A binder for this site on a DUF2513 domain-containing protein from Eubacteriales must cover a long, mostly helical surface where aliphatic and aromatic side chains lie among polar and charged ones. The chemical problem is to bury the nonpolar groups without stripping water from polar groups that find no new partner.

The target sequence is: MERDAKQTVLLAIYTEYQKDIPDMENAIKAANLGLEKNVFKVALDKLENEGLINGVEFRRGGNTAIPLTALTTYIKITPIGIRYVEDKLNIDGASTGEQKVKGLLSRFTEWGWEQLKDVAARTLAEMAKN

The starting design is a three-helix minibinder of 74 residues: NLIDILIDLIQRFIYFLNNFEDIPGVERLLRILRRMLRVLRNEPEADRERRFRRLRREFERERRRALRRARRNQ

Predicted starting complex, target first:
Amino acid sequence: MERDAKQTVLLAIYTEYQKDIPDMENAIKAANLGLEKNVFKVALDKLENEGLINGVEFRRGGNTAIPLTALTTYIKITPIGIRYVEDKLNIDGASTGEQKVKGLLSRFTEWGWEQLKDVAARTLAEMAKN
Amino acid sequence: NLIDILIDLIQRFIYFLNNFEDIPGVERLLRILRRMLRVLRNEPEADRERRFRRLRREFERERRRALRRARRNQ
């Protein structure tokens, strides 16, 4: 599910988009998503190049592939980006934004808890041996 | 190692839940996860197992409450 940086960033943008008044500047930050800054900027650049989002404001310098800055204030997910996320995650496009967000929360919290519970049990067993 | 893997999973879970911080109950889940990280990173080994185990139970209870609330409001 949380496979790479592009998917992480796209999901965050999709989720914020479902709100009545999205706030991309505050929601879509490298730190909030646990991404290194250059990885984050490249992910945004790739998503825009692939037509999944638009509105990123990049500042570039020299002959590097990595933008110097990426302003997220005006980011919008495109219709192609919405379909990509909804198809991949089997989300009913007819659902309200609130229903979509609650469904994502439920699905990913359940999956995340199962992963956490298993690793936590093994970690606690290792701690007990010491 | 397992502790590092566990810290990474908890961090990823926090980053995911940040997308939902406005939903009732999620803020409490985030607080518990952040306390788990503090315990794993900062507590003396003698107390880490006991304190983490308590936080795990607390998280499970709050997770169930949050999911019930979400289903009721559908």

All structures and binding changes here are computed predictions, not laboratory measurements.

At the outset, the binder's first helix supplies most of the interface, from Leu2 against target Thr123 to Phe20 against target Leu105. Its third helix runs past target Leu124 and Trp113. Each trial mutates the incumbent, the best binder design so far, and is judged against it.

## Trial 1: Y15R and L67E

Together, Y15R and L67E are predicted to impair binding severely. In the starting binder, Tyr15 of helix 1 rests on target Leu33 and Gly34, and Leu67 of helix 3 on target Ser106. The variant cannot be placed reliably, so its contacts are unknown. Putting charges at two packing positions may be costly, but neither mutation can be blamed alone. Both are discarded.

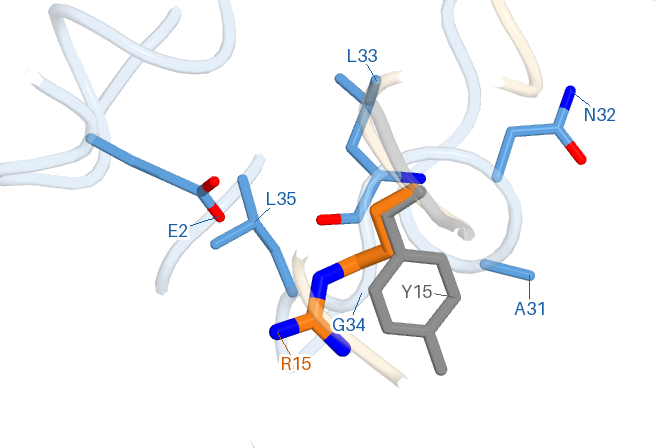
Y15R, overlaid on the earlier pose near target Leu33 and Gly34, with the old side chain gray, the new one orange and target residues blue. These views use one predicted model apiece and draw its polar contacts as dashes; the text follows the consensus of the predictions, so the two can differ.

## Trial 2: F13Y

F13Y, in helix 1, is predicted to impair binding greatly. Binder Phe13 sits among target Thr109, Gly112, Trp113 and Leu116. Tyrosine adds only a hydroxyl, yet no dependable pose emerges, leaving no contacts to explain the loss. The starting design stays.

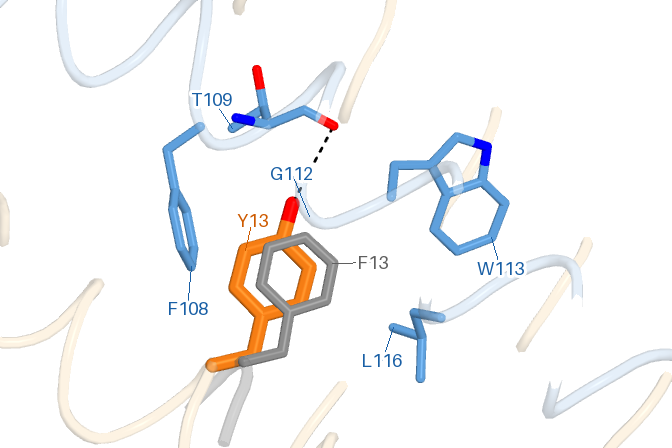
F13Y beside target Thr109, Gly112, Trp113 and Leu116.

## Trial 3: N19I and E21R

The pair N19I and E21R is predicted to improve binding and enters the incumbent. In helix 1, binder Asn19 touched only target Ala12, whereas Ile19 also reaches Leu11, Thr15 and Leu33. In the binder's adjoining loop, Glu21 had no lasting contact, and Arg21 grazes target Asn26, Ala27 and Asn32. Isoleucine plausibly suits its largely nonpolar patch better than an amide does, although the two contributions are not separated.

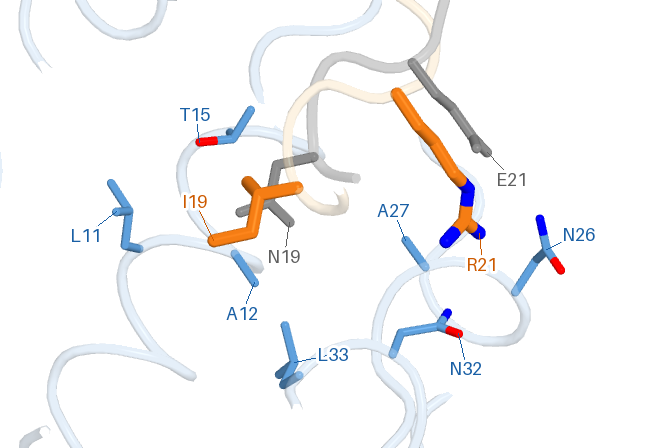
N19I and E21R with target Leu11, Ala12, Thr15, Asn26 and Leu33.

## Trial 4: R63Y

Predicted binding is about the same with R63Y, which is not kept. Arg63, in binder helix 3, lies against target Thr109 and Trp113; tyrosine retains both and adds Glu110. Either the ring or arginine's long stem appears able to cover this surface.

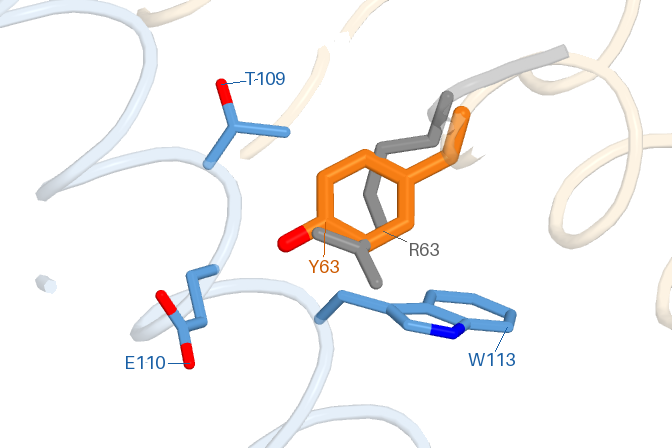
R63Y near target Thr109, Glu110 and Trp113.

## Trial 5: R53K

R53K makes little difference to predicted binding. In helix 3, lysine settles against target Leu124, which arginine only brushes. The exchange preserves a flexible, positive side chain, perhaps explaining the indifference. The incumbent keeps Arg53.

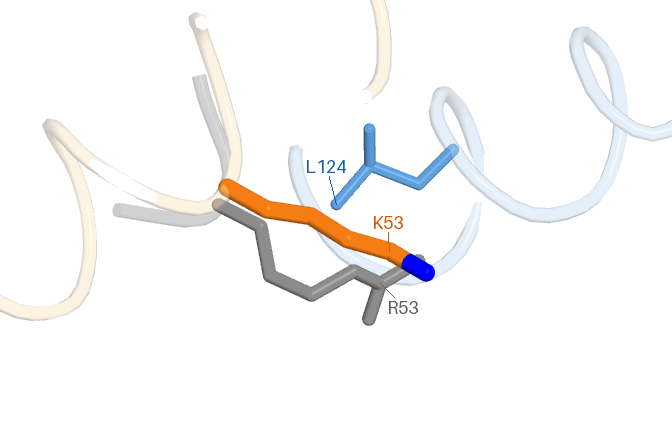
R53K beside target Leu124.

## Trial 6: N18F

With N18F, in helix 1, binding is predicted to hold steady. A glancing contact with target Asn32 becomes fuller packing, and binder Arg21 and Ile23 gain contact with target Ala27 and Lys102, respectively. However, Arg21 also approaches the like-charged target Lys19, which might offset these gains. The mutation is set aside.

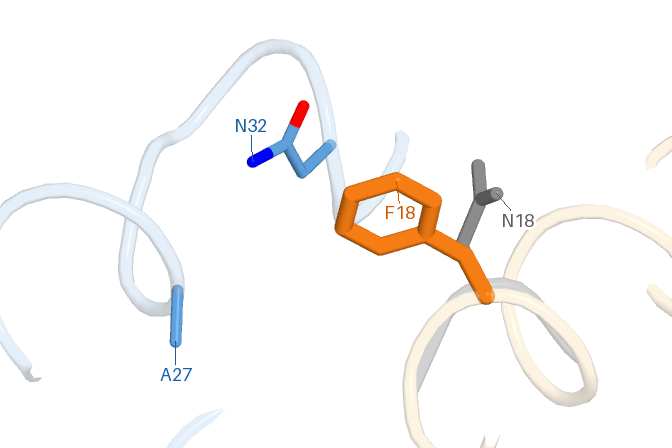
N18F near target Ala27 and Asn32.

## Trial 7: L6Y

L6Y is predicted to impair binding and is rejected. Leu6, in binder helix 1, fits against target Leu116, Val119, Ala120 and Thr123; tyrosine loses Ala120. Among other shifts, binder Phe13 parts from target Trp113, while binder Arg12 nears the like-charged target Arg3. The larger, more polar ring probably fits poorly between the helices and disturbs their packing.

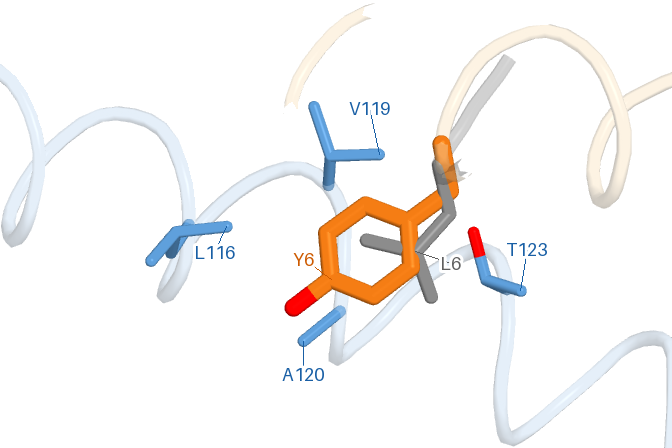
L6Y against target Leu116, Val119, Ala120 and Thr123.

## Trial 8: I19Y

A large impairment of binding is predicted for I19Y. Tyrosine keeps isoleucine's contacts with target Ala12 and Leu33 but gives up Leu11 and Thr15, and binder Asp22 stops packing against target Lys19. Together with trial 3, this suggests that the patch prefers a compact, branched hydrocarbon to a long phenolic side chain. The incumbent retains Ile19.

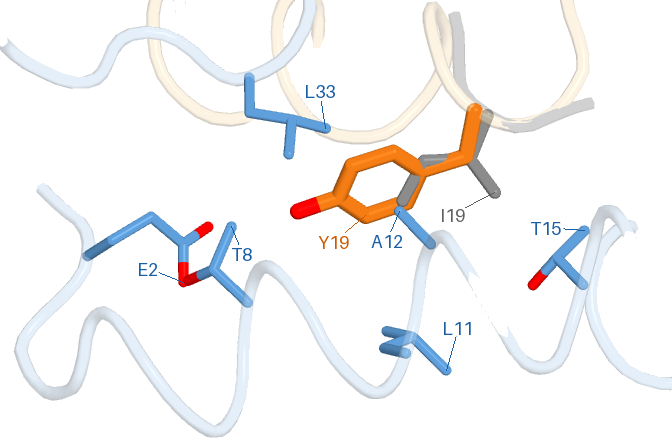
I19Y among target Leu11, Ala12, Thr15 and Leu33.

## Trial 9: M36V and R48F

Combining M36V with R48F is predicted to impair binding, so neither is kept. At binder position 36, in helix 2, neither residue touches the target consistently; at position 48, in helix 3, both meet target Met127. Binder Arg63 even gains hydrogen bonds to target Thr109 and the Ser106 backbone. These contacts do not explain the loss. Valine's weaker helix propensity is one untested possibility.

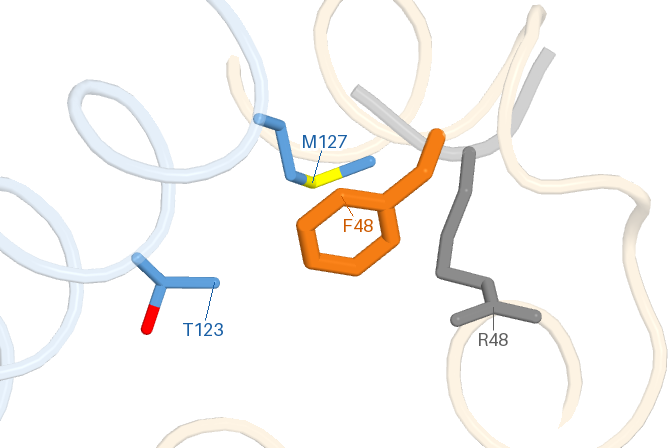
R48F near target Thr123 and Met127.

## Trial 10: I3F

I3F leaves predicted binding essentially unchanged. Near the start of helix 1, phenylalanine keeps isoleucine's contact with target Met127 and extends to Thr123. Extra bulk seems to offer little at this edge of the interface, and the incumbent stands.

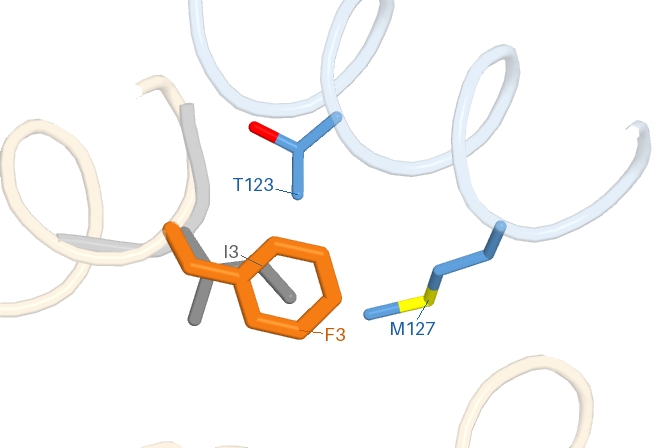
I3F beside target Thr123 and Met127.

## Trial 11: E49Y

No appreciable change in binding is predicted for E49Y. Binder Glu49, in helix 3, touches target Met127, while tyrosine spreads over Leu124 and Ala128 too. Broader coverage of the end of this target helix apparently adds little, and glutamate is retained.

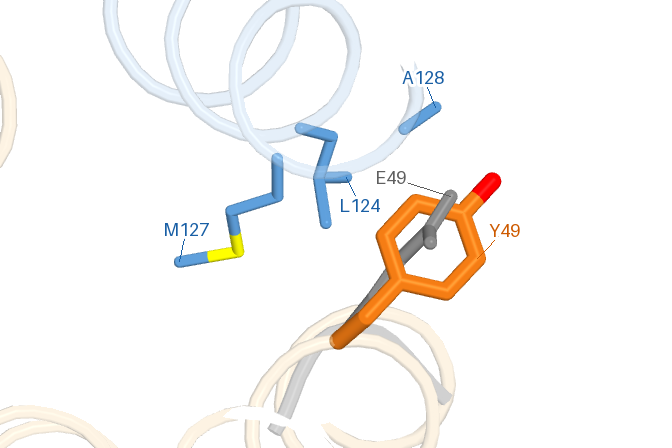
E49Y with target Leu124, Met127 and Ala128.

## Trial 12: R12K

R12K is predicted to be neutral for binding and is not adopted. Binder Arg12, in helix 1, hydrogen bonds to the backbone of target Met1, whereas lysine finds no stable partner. A bond to a presumably mobile chain terminus may be worth little.

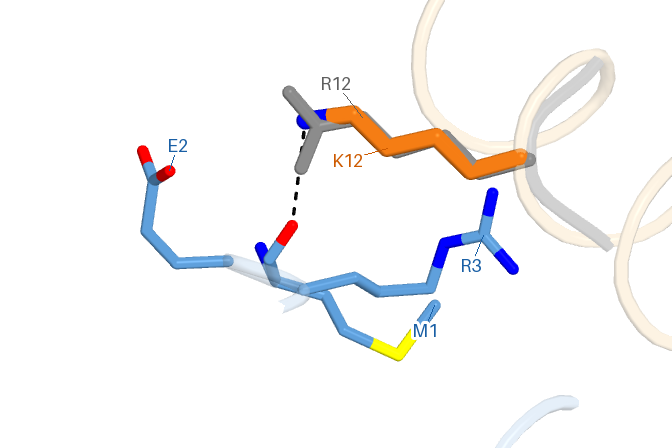
R12K near target Met1, Glu2 and Arg3.

## Trial 13: F13Y

Applied to the present incumbent, F13Y is predicted to improve binding, and it is carried forward. Tyrosine preserves phenylalanine's packing with target Thr109, Gly112 and Trp113, adds Leu116, and hydrogen bonds to the Thr109 backbone. That bond plausibly repays the cost of removing the hydroxyl from water.

The same mutation was strongly disfavored in trial 2, and the two backgrounds differ only by N19I and E21R. Those changes may seat helix 1 so that tyrosine can find its partner. A mutation's effect can thus depend on the sequence around it.

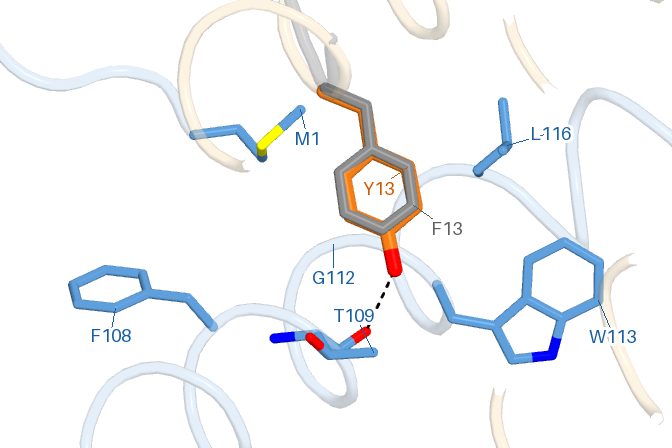
F13Y with target Phe108, Thr109, Gly112, Trp113 and Leu116.

## Trial 14: R56L

Binding is predicted to improve with R56L, which joins the incumbent. In binder helix 3, Arg56 lay against target Trp113 and Leu124; leucine keeps Trp113 and exchanges Leu124 for Leu116 and Ala120. Binder Leu9 also gains target Gln115 and Leu116, as several other contacts shift. Leucine probably fills this hydrophobic surface without the penalty of partly burying a charge.

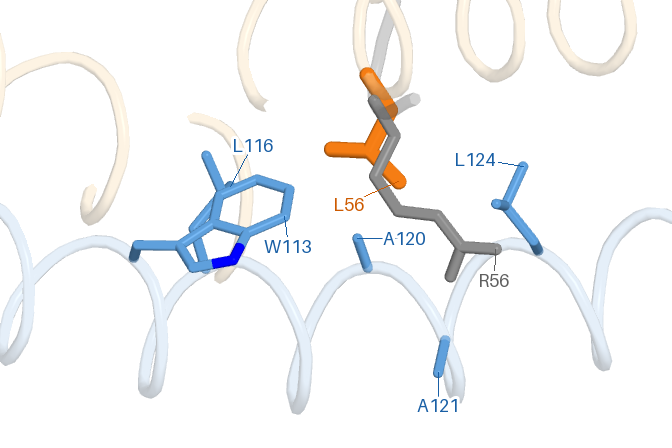
R56L among target Trp113, Leu116, Ala120 and Leu124.

## Trial 15: N73D

N73D neither improves nor impairs predicted binding appreciably. At the end of helix 3, both side chains only skim target Glu98 and Lys102. Any attraction to the lysine may be weakened by water or balanced by repulsion from the glutamate. The binder keeps Asn73.

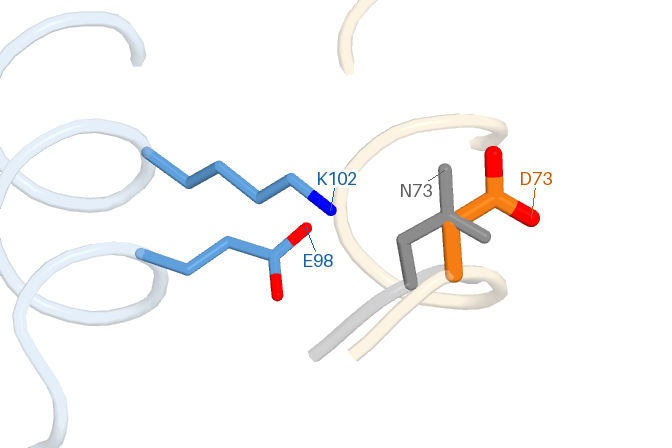
N73D near target Glu98 and Lys102.

## Trial 16: N18Q and A70L

Introduced together, N18Q and A70L leave predicted binding much as it was, and neither is retained. Binder Gln18 preserves asparagine's hydrogen bond to the backbone of target Asn32. In helix 3, binder Leu70 adds target Leu105 to alanine's contact with Lys102. Losses elsewhere, including binder Phe16 against target Phe108, may cancel that gain.

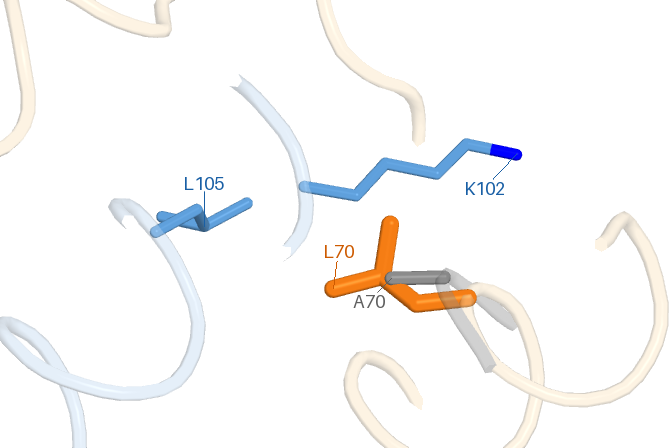
A70L beside target Lys102 and Leu105.

## Trial 17: F16W

For F16W, predicted binding again stays level. Binder Phe16, in helix 1, contacts target Leu11 and Phe108; tryptophan keeps both and reaches Arg3. The smaller ring appears sufficient, and it remains.

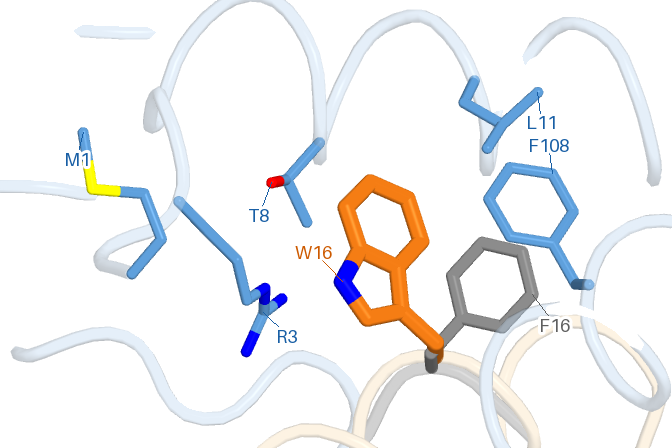
F16W with target Arg3, Leu11 and Phe108.

## The resulting design and the target's preferences

The best design carries F13Y, N19I, E21R and R56L, which together are predicted to improve binding greatly over the start, with a confidently modelled interface. Its sequence is: NLIDILIDLIQRYIYFLNIFRDIPGVERLLRILRRMLRVLRNEPEADRERRFRRLLREFERERRRALRRARRNQ

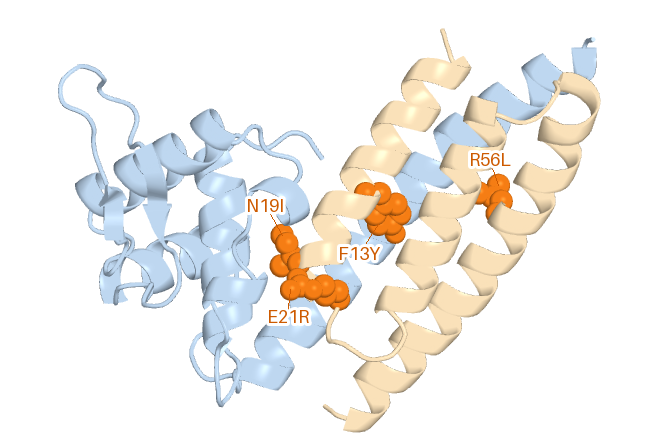
The final complex, with the target pale blue, the binder pale orange and the side chains changed by F13Y, N19I, E21R and R56L as orange spheres.

The predictions favor a closely fitted hydrophobic face. On the binder, this means leucine at position 6 against target Val119, Ala120 and Thr123; isoleucine at 19 against target Leu11, Ala12, Thr15 and Leu33; and leucine at 56 against target Trp113, Leu116 and Ala120. Binder Phe20 and Phe52 extend this face, although neither is varied, and either aromatic residue tried serves at 16.

Tyrosine is favored at binder position 13 once Ile19 and Arg21 are present, and in the final model it hydrogen bonds to the target backbone at Thr109 and Trp113. Binder Asn18 and Arg21 also bond to the target backbone, and binder Asp22 forms a salt bridge with target Lys19, though the separate worth of these polar contacts is unknown.

The predictions disfavor tyrosine at the aliphatic positions 6 and 19, the paired charges of Y15R and L67E, and M36V combined with R48F. They are largely indifferent to extra bulk or conservative swaps around the rim, and instead favor compact nonpolar side chains on the hydrophobic patches, with a partner for any polar group buried among them.